# Mutating an antibody Fv against the YcgL domain protein Sfri_1738

The target was Sfri_1738, a YcgL domain-containing protein from Shewanella frigidimarina.

Target sequence: MICAVYKSGRRADTYLFVKKRDVFDDVPEPLMEMFGSKTLVMIVPLSKRDHLGIADIDKVKVALVEQGYYLQIPPPQINLLEQHKQELAFKK

The site comprised largely hydrophobic strand residues, including Tyr15, Phe17 and Leu40 through Ile43, and loop residues, including Lys48, Arg49 and His51 through Ile54.

Starting Fv: VH: EVQLVQSGAEVKKPGSSVKVSCKASGYTFTVSYMHWVRQAPGQGLEWIGEIDARSGKTNYNQKFKDRATLTVDKSTSTAYMELSSLRSEDTAVYYCARESFFSSGGGYLDIWGQGTLVTVSS VL: DIQMTQSPSSVSASVGDRVTITCKASQGIEQFLAWYQQKPGKSPKLLIYAYNLMQSGVPSRFSDSGSGTDFTLTISSLQPEDFATYFCQQDYDTPYTFGGGTKVEIK

Structure prediction before any mutation:
Amino acid sequence: MICAVYKSGRRADTYLFVKKRDVFDDVPEPLMEMFGSKTLVMIVPLSKRDHLGIADIDKVKVALVEQGYYLQIPPPQINLLEQHKQELAFKK
Amino acid sequence: EVQLVQSGAEVKKPGSSVKVSCKASGYTFTVSYMHWVRQAPGQGLEWIGEIDARSGKTNYNQKFKDRATLTVDKSTSTAYMELSSLRSEDTAVYYCARESFFSSGGGYLDIWGQGTLVTVSS
Amino acid sequence: DIQMTQSPSSVSASVGDRVTITCKASQGIEQFLAWYQQKPGKSPKLLIYAYNLMQSGVPSRFSDSGSGTDFTLTISSLQPEDFATYFCQQDYDTPYTFGGGTKVEIK
């Protein structure tokens, strides 16, 4: 199974996996609108790795078969101290 | 900024071992494979192997399987390559290189360390 | 192992010239080929990867073509910063192998 991977122009570090290059028929229109411009960044044979970035390949395969796309959300910000300070600053 | 910073140059005698470090910064270390590639003086590039920074799973070029050991330390975001039973033909610059997030099965090396010269001489 | 045969081994060219470098795989690798640029004393830099995708920040004068076994890197108008050694690499099967390199020199 091969898939095409697109980077969102509107959402940072957000990627969309589809079954075929330039085919987005299975992607919901609201998601395409929120995704904005899309740049092809990779074509991937899904058989060779256990993961791509943070995405689990088995989950990507299931999503492509069942719904025709997979959306990868950016990795979490790894600065727990800064996040904690921000939370304290917002408390009254 | 994504960076791979390698340990300094080494001079070794035949029959000894070398361990080169590669410290990663600017990205989540566990999302990518780390590759090791060497280049003898004035020569091309030779793939040594790869390691999954998440699981520690390795794949080696068969040429190096009995002498090379790749490891990672997730707590320090550092990859290591150890090469044993050194010979004069192992004299080369050794690079660590990060696999692209979206490389299909490895091999697309988007960020490289600065290289570590290992000289093997009597 | 998949052998990558790169030609020419060197080319002398002037600024503004079109430069073409070829890479041949010993078996089919589909389009799983990358091109790297290496300047003296520096580590390699990824230019182009599978399916002719360009790494971010790579000038549009660089392009590649081919599939299967025969691949070509083209620099449409050579610039002073393009004098370097270029390598192809297959990412189809382990061990991942590189071409022997093509040194692009000032004429």
């Amino acid at each position: 199974m091969i898939c095409a991977v697109y980077k969102s122009g509107r959402r940072a570090d957000t990627y969309l996996f589809v079954k075929k290059r330039d085919v987005f028929d299975d992607v919901p229109e609201p998601l395409m609108e929120m995704f904005g411009s899309k740049t092809l960044v990779m074509i991937v044979p899904l058989s060779k790795r256990d993961h791509l970035g943070i995405a689990d390949i088995d989950k990507v395969k299931v999503a492509l078969v069942e719904q025709g796309y997979y959306l990868q959300i950016p990795p979490p910000q790894i600065n727990l101290l800064e996040q904690h300070k921000q939370e304290l600053a917002f408390k009254k | 900024e994504v960076q791979l910073v390698q340990s300094g140059a080494e001079v070794k005698k035949p029959g000894s071992s070398v361990k080169v470090s590669c410290k990663a910064s600017g990205y989540t270390f566990t999302v990518s494979y780390m590759h090791w590639v060497r280049q003898a003086p004035g020569q091309g590039l030779e793939w040594i192997g790869e390691i999954d920074a998440r699981s520690g799973k390795t794949n080696y070029n068969q040429k190096f399987k009995d002498r090379a050991t790749l490891t990672v330390d997730k707590s320090t975001s550092t990859a290591y390559m150890e090469l044993s039973s050194l010979r004069s033909e192992d004299t080369a610059v050794y690079y660590c290189a990060r696999e692209s997030f979206f490389s299909s099965g490895g091999g697309y090396l988007d960020i490289w360390g600065q290289g570590t010269l290992v000289t093997v001489s009597s | 192992d998949i052998q990558m045969t790169q030609s020419p081994s060197s080319v002398s060219a002037s600024v503004g010239d079109r430069v073409t470098i070829t890479c041949k795989a010993s078996q089919g690798i589909e389009q799983f080929l990358a091109w790297y640029q290496q300047k003296p004393g520096k580590s390699p830099k990824l230019l182009i990867y599978a399916y002719n995708l360009m790494q971010s920040g790579v000038p549009s004068r660089f392009s590649d073509s081919g599939s299967g076994t025969d691949f070509t890197l083209t620099i449409s108008s050579l610039q002073p910063e393009d004098f370097a050694t270029y390598f192809c690499q297959q990412d189809y099967d382990t061990p991942y192998t590189f071409g022997g390199g093509t040194k692009v020199e000032i004429k």

The prefixes H: and L: mark the antibody's heavy and light chains, each numbered sequentially, and unprefixed residues belong to the target. All structures, and the effect of each mutation on binding, were computed rather than measured. Each design was made from and compared with the best so far, called the working design.

## 1. H:His35 to Gln and H:Phe102 to Leu

Predicted affinity was probably lower with these mutations in CDR-H1 and CDR-H3, each of which removed an aromatic ring. Neither the starting Fv nor the mutant could be placed reliably on the target, so no contacts explained the result.

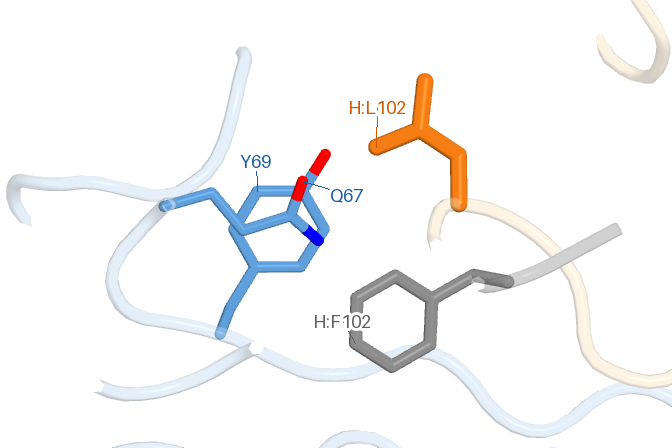
H:Phe102 to Leu near target Gln67 and Tyr69, with the old binder overlaid on the new pose, the old side chain gray, the new one orange and target residues blue. Only one of the repeated predictions is pictured each time, with dashes for its possible hydrogen bonds; a bond that most other predictions lack is treated as absent in the text.

## 2. H:Val31 to Gly and H:Gly105 to Ser

This pair was predicted to be probably damaging. It removed a branched side chain from CDR-H1 and replaced a flexible glycine in CDR-H3. The binding mode remained uncertain, and neither mutation was kept.

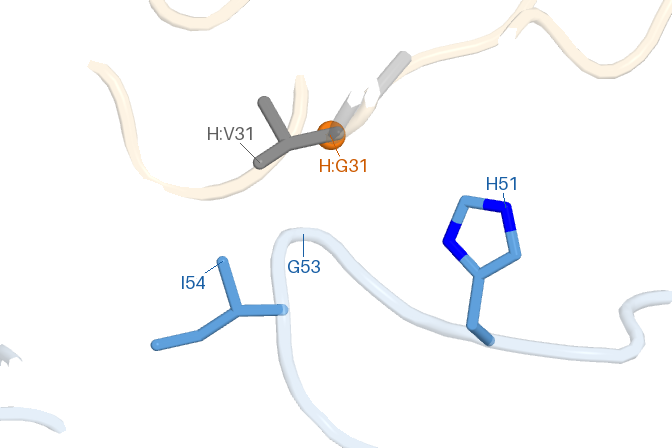
H:Val31 to Gly with target His51, Gly53 and Ile54.

## 3. H:Val31 to Phe and L:Leu53 to Gly

The design was expected to be a weaker binder, with some doubt. CDR-H1 gained an aromatic ring while CDR-L2 lost a hydrophobic side chain, and the two effects could not be separated. No dependable model of the complex emerged.

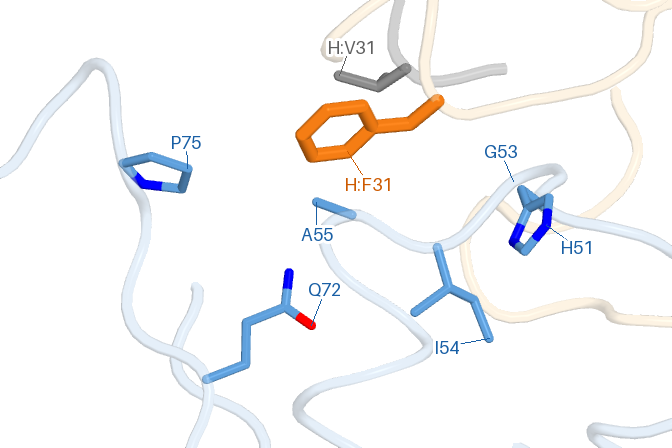
H:Val31 to Phe among target His51, Gly53, Ile54, Ala55, Gln72 and Pro75.

## 4. H:Gly105 to Ser and L:Leu53 to Arg

Predicted affinity probably decreased. The CDR-H3 serine was paired here with a long, positively charged side chain in place of the CDR-L2 leucine. The interface was too uncertain to assign a cause.

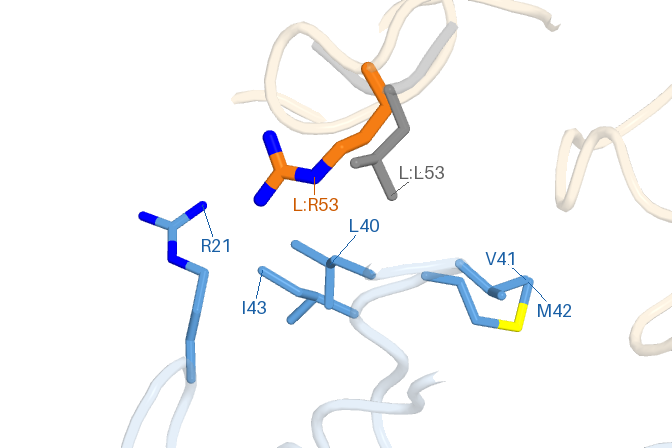
L:Leu53 to Arg with target Arg21 and Leu40 through Ile43.

## 5. H:Thr28 to Ile and H:Arg54 to Asn

These mutations were tentatively predicted to destabilize the complex. They made CDR-H1 more hydrophobic and took a positive charge from CDR-H2, without settling how the Fv sat on the target.

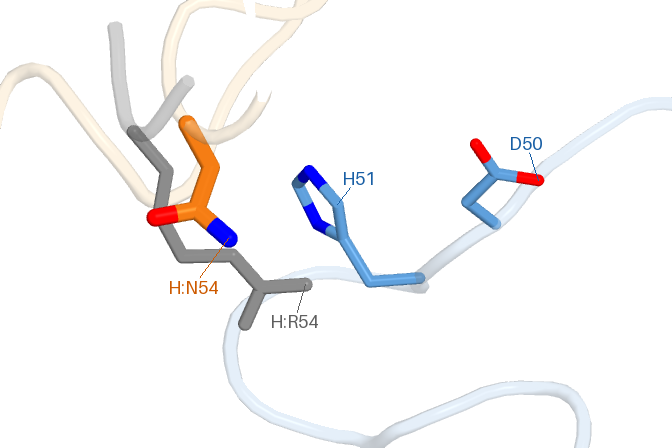
H:Arg54 to Asn beside target Asp50 and His51.

## 6. H:Glu99 to Trp and H:Ser103 to Phe

The pair was predicted to be tolerated, with affinity about unchanged. Large aromatics replaced an acidic and a small polar residue in CDR-H3, but the added hydrophobic surface produced no well-defined interface. The starting Fv remained the working design.

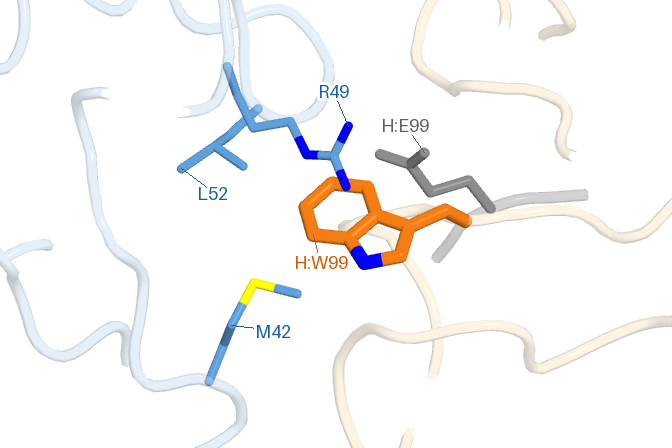
H:Glu99 to Trp with target Met42, Arg49 and Leu52.

## 7. H:Asp52 to His and H:Phe102 to His

The two histidines probably lowered predicted affinity. One removed a negative charge from CDR-H2, and the other put a smaller, more polar ring in CDR-H3. Their partners on the target could not be identified reliably.

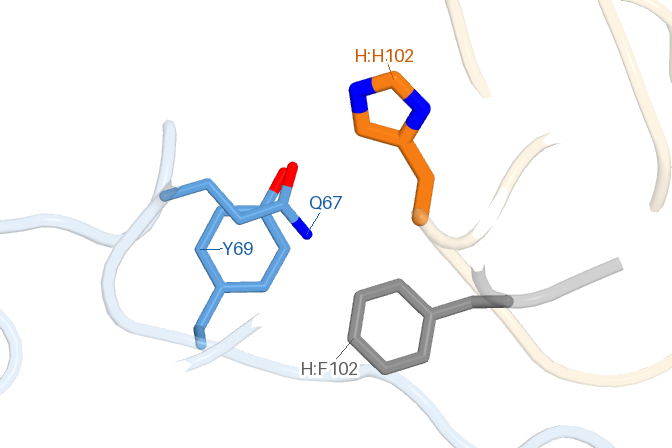
H:Phe102 to His near target Gln67 and Tyr69, with the old binder overlaid on the new pose.

## 8. H:Val31 to Tyr and H:Ser104 to Pro

This combination was predicted to be damaging, though not with certainty. Tyrosine added a bulky ring to CDR-H1, while proline constrained CDR-H3 and removed a backbone hydrogen-bond donor. The placement of the Fv stayed unresolved.

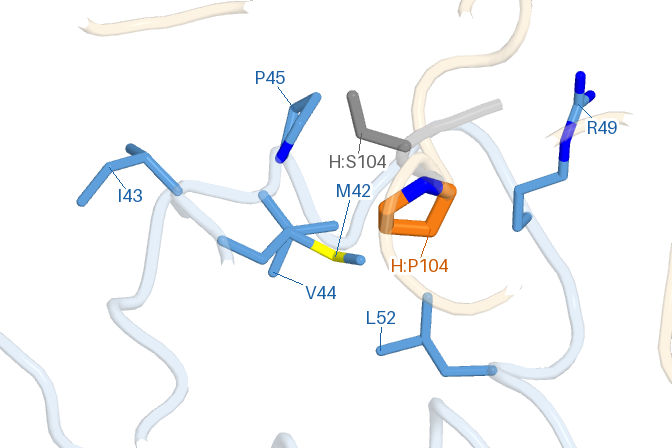
H:Ser104 to Pro with target Met42 through Pro45, Arg49 and Leu52.

## 9. H:Val31 to Tyr and H:Ser104 to Leu

Predicted affinity was probably lower here too, and there were no trustworthy contacts to interpret. Leucine lacks proline's backbone constraint, so that constraint could not account for both results. Either the tyrosine or the loss of the small, polar serine might have been responsible.

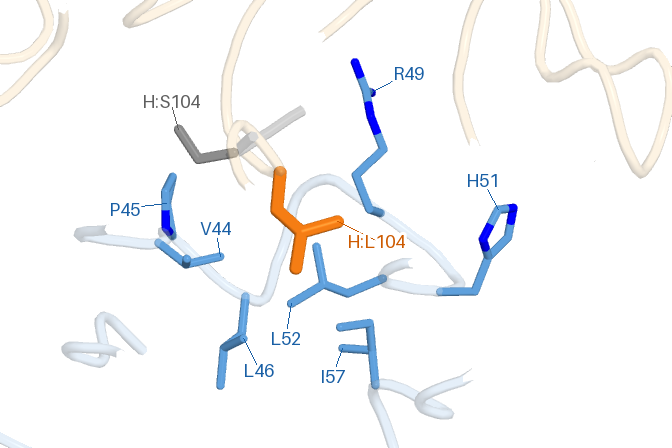
H:Ser104 to Leu with target Val44 through Leu46, Arg49, His51, Leu52 and Ile57.

## 10. H:Tyr33 to His and H:Phe101 to Trp

A weaker binder was tentatively expected. Both positions stayed aromatic, with a smaller ring in CDR-H1 and a larger one in CDR-H3, and the complex remained poorly defined.

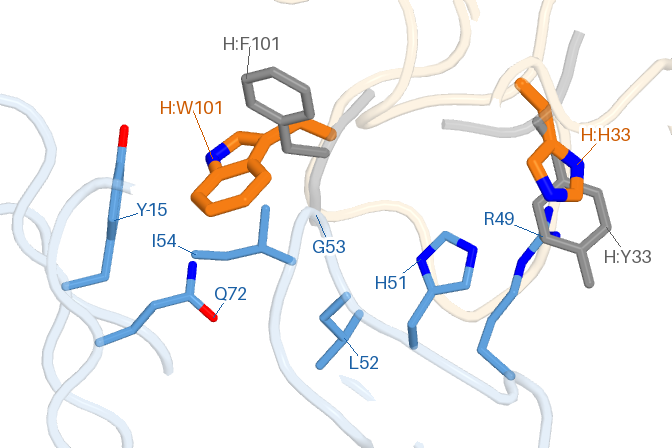
H:Phe101 to Trp and H:Tyr33 to His with target Tyr15, Arg49, His51 through Ile54 and Gln72.

## 11. H:Phe102 to Arg and L:Tyr92 to Gln

The mutations probably decreased predicted affinity. Aromatic residues in CDR-H3 and CDR-L3 gave way to a charged and a polar side chain, with no reliable structure to show the consequences. The working design was still the starting Fv.

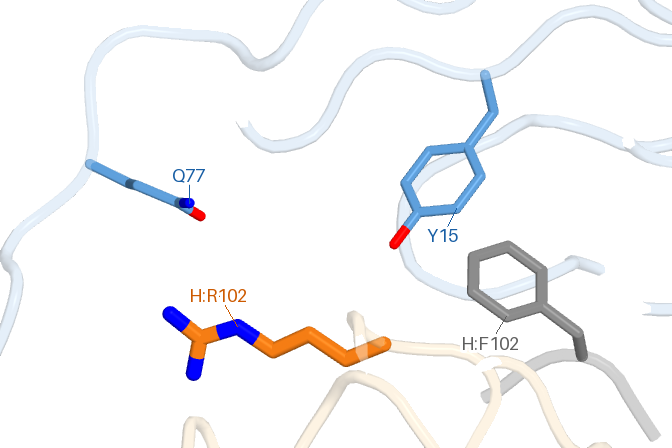
H:Phe102 to Arg near target Tyr15 and Gln77, with the old binder overlaid on the new pose.

## 12. H:Val31 to Tyr and L:Asp93 to Ser

Predicted affinity increased, and this became the working design. Unlike its parent, it had a defined position on the target. H:Tyr31 lay against target Gly53 and Ile54, whereas L:Ser93 in CDR-L3 made no consistent contact.

Glycine leaves the backbone exposed, which plausibly offered a good surface for a flat ring. However, the same tyrosine had brought no predicted gain in designs 8 and 9. Its benefit may have depended on retaining H:Ser104, or removing the light-chain charge may have helped indirectly. Neither mutation could be credited alone.

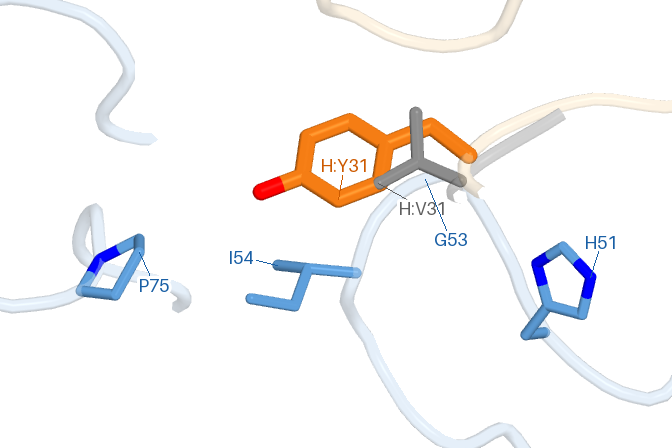
H:Val31 to Tyr with target His51, Gly53, Ile54 and Pro75.

## 13. H:Phe102 to Leu and L:Leu53 to Lys

This pair was predicted to destabilize the complex and was discarded. H:Phe102 had contacted target Val5, Tyr15, Phe17, Leu52 and Gly53, with a hydrogen bond from its backbone to Tyr15. Leucine kept most of that packing and reached target Met42, but lost Gly53 and the hydrogen bond.

L:Leu53 had rested on target Leu40, Val41 and Met42, whereas lysine found no stable partner, suggesting that a charged side chain suited this hydrophobic strand poorly. Elsewhere, H:Asp52 lost its packing against target His51, and H:Phe101 separated from target Met42 and Leu52. New hydrogen bonds and packing between H:Thr28 and target Ala89 apparently did not compensate.

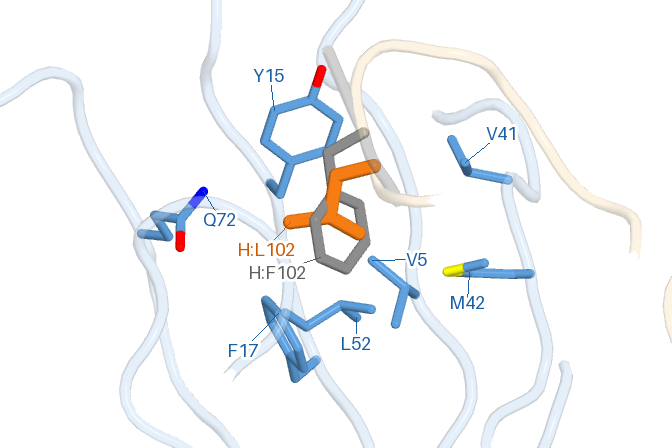
H:Phe102 to Leu among target Val5, Tyr15, Phe17, Val41, Met42, Leu52 and Gln72.

## 14. H:Phe102 to Leu and H:Tyr108 to Ala

The design was expected to be a stronger binder, and both mutations were carried forward. H:Leu102 gave up target Val5 and Gly53 but retained Tyr15, Phe17 and Leu52, along with the backbone hydrogen bond to Tyr15. Its neighbor H:Phe101 gained target Gly53 and lost Met42. H:Tyr108 had only grazed target Lys48 and Arg49, and alanine made no lasting contact.

Smaller side chains may have let CDR-H3 settle more favorably, although the contacts did not establish this. Because the leucine appeared in both this design and the previous one, L:Leu53 to Lys was the likelier cause of the earlier predicted loss.

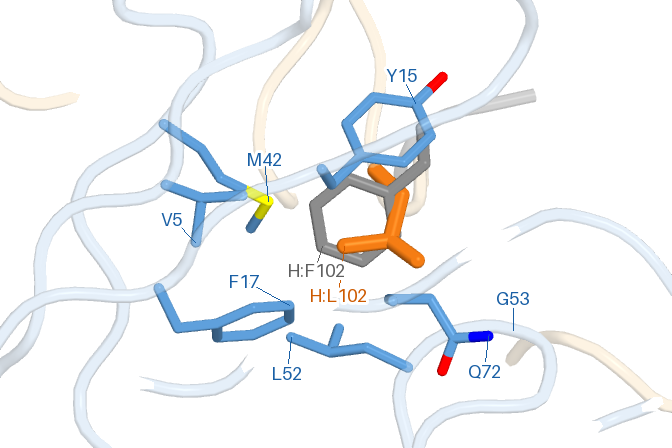
H:Phe102 to Leu among target Val5, Tyr15, Phe17, Met42, Leu52, Gly53 and Gln72.

## 15. H:Ser100 to Gly and L:Glu30 to Asp

These mutations were predicted to be advantageous and entered the working design. Neither H:Ser100 nor its replacement consistently touched the target. In CDR-L1, L:Glu30 had brushed target Ile2, and the shorter aspartate had no persistent partner.

The contacts did not explain the gain, though glycine may have eased the conformation of CDR-H3. The backbone hydrogen bond from H:Leu102 to target Tyr15 was actually lost, suggesting that it was dispensable.

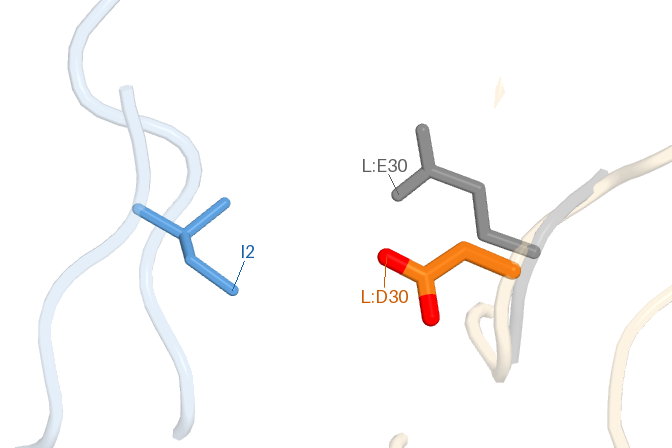
L:Glu30 to Asp beside target Ile2.

## 16. H:Tyr31 to Gly and L:Pro95 to Thr

Predicted affinity decreased, and the pair was not kept. The backbone of H:Tyr31 had formed hydrogen bonds with target His51 and the backbone of Gly53. Glycine preserved these but lost the packing against target Gly53 and Ile54. H:Asp52 also lost its packing against target His51. In the light chain, L:Phe32 gained contact with target Ile43, and L:Tyr96 formed a hydrogen bond to target Lys48.

The result suggested that the tyrosine ring contributed something that backbone bonding could not replace. Neither L:Pro95 nor the threonine engaged the target steadily, but an effect on the shape of CDR-L3 could not be excluded.

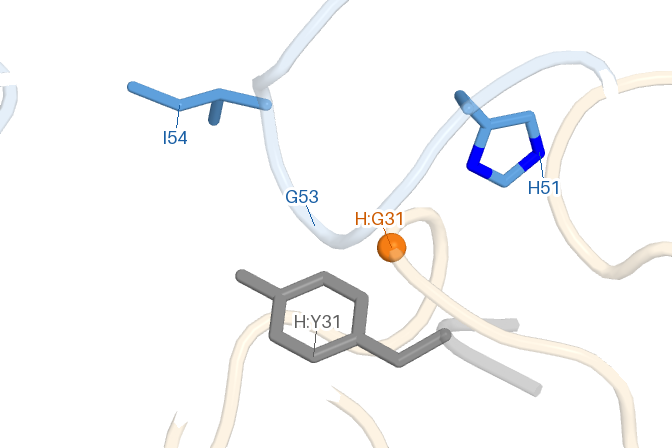
H:Tyr31 to Gly with target His51, Gly53 and Ile54.

## The final design and what the target favors

Design 15 was the best overall, with far higher predicted affinity than the starting Fv and a confidently modelled interface. It carried H:Val31 to Tyr, H:Ser100 to Gly, H:Phe102 to Leu, H:Tyr108 to Ala, L:Glu30 to Asp and L:Asp93 to Ser.

Final Fv: VH: EVQLVQSGAEVKKPGSSVKVSCKASGYTFTYSYMHWVRQAPGQGLEWIGEIDARSGKTNYNQKFKDRATLTVDKSTSTAYMELSSLRSEDTAVYYCAREGFLSSGGGALDIWGQGTLVTVSS VL: DIQMTQSPSSVSASVGDRVTITCKASQGIDQFLAWYQQKPGKSPKLLIYAYNLMQSGVPSRFSDSGSGTDFTLTISSLQPEDFATYFCQQDYSTPYTFGGGTKVEIK

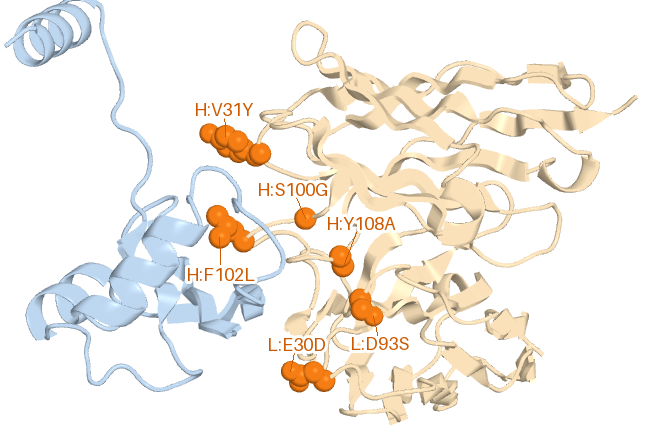
The final complex, with the target pale blue, the binder pale orange and side chains that differ from the start as orange spheres.

Along the target loop from His51 to Ile54, the predictions favored ring packing combined with hydrogen bonds. H:Tyr31 covered Gly53 and Ile54 while bonding through its backbone, and H:Phe101 lay on Leu52 and Gly53. H:Asp52 formed a hydrogen bond to His51, and H:Arg54 formed one to the Gly53 backbone.

The target's basic residues were met by acidic and aromatic partners. H:Glu50 and H:Glu99 formed salt bridges with Arg49, which also rested against H:Tyr33. Target Lys48 engaged L:Tyr96 and the backbone of L:Asp91. These roles came from the final model and were not tested individually.

The target strands favored uncharged, mostly hydrophobic side chains. Leucine sufficed at H:102 against Tyr15 and the nearby loop residue Leu52, while H:Ser103 formed a hydrogen bond to Tyr15. L:Leu53 covered Leu40 through Met42, supported by L:Tyr49 on Val41, L:Tyr51 on Ile43 and L:Phe32 on Ile2 and Pro45. Small residues at H:100 and H:108 accompanied predicted gains without steady contacts of their own.

Since all mutations came in pairs, preferences at single positions remained inferences. The predictions argued most clearly against glycine at H:31 and a positive charge at L:53, and more tentatively against glycine at L:53, polar or charged residues at H:102, and proline or leucine in place of H:Ser104.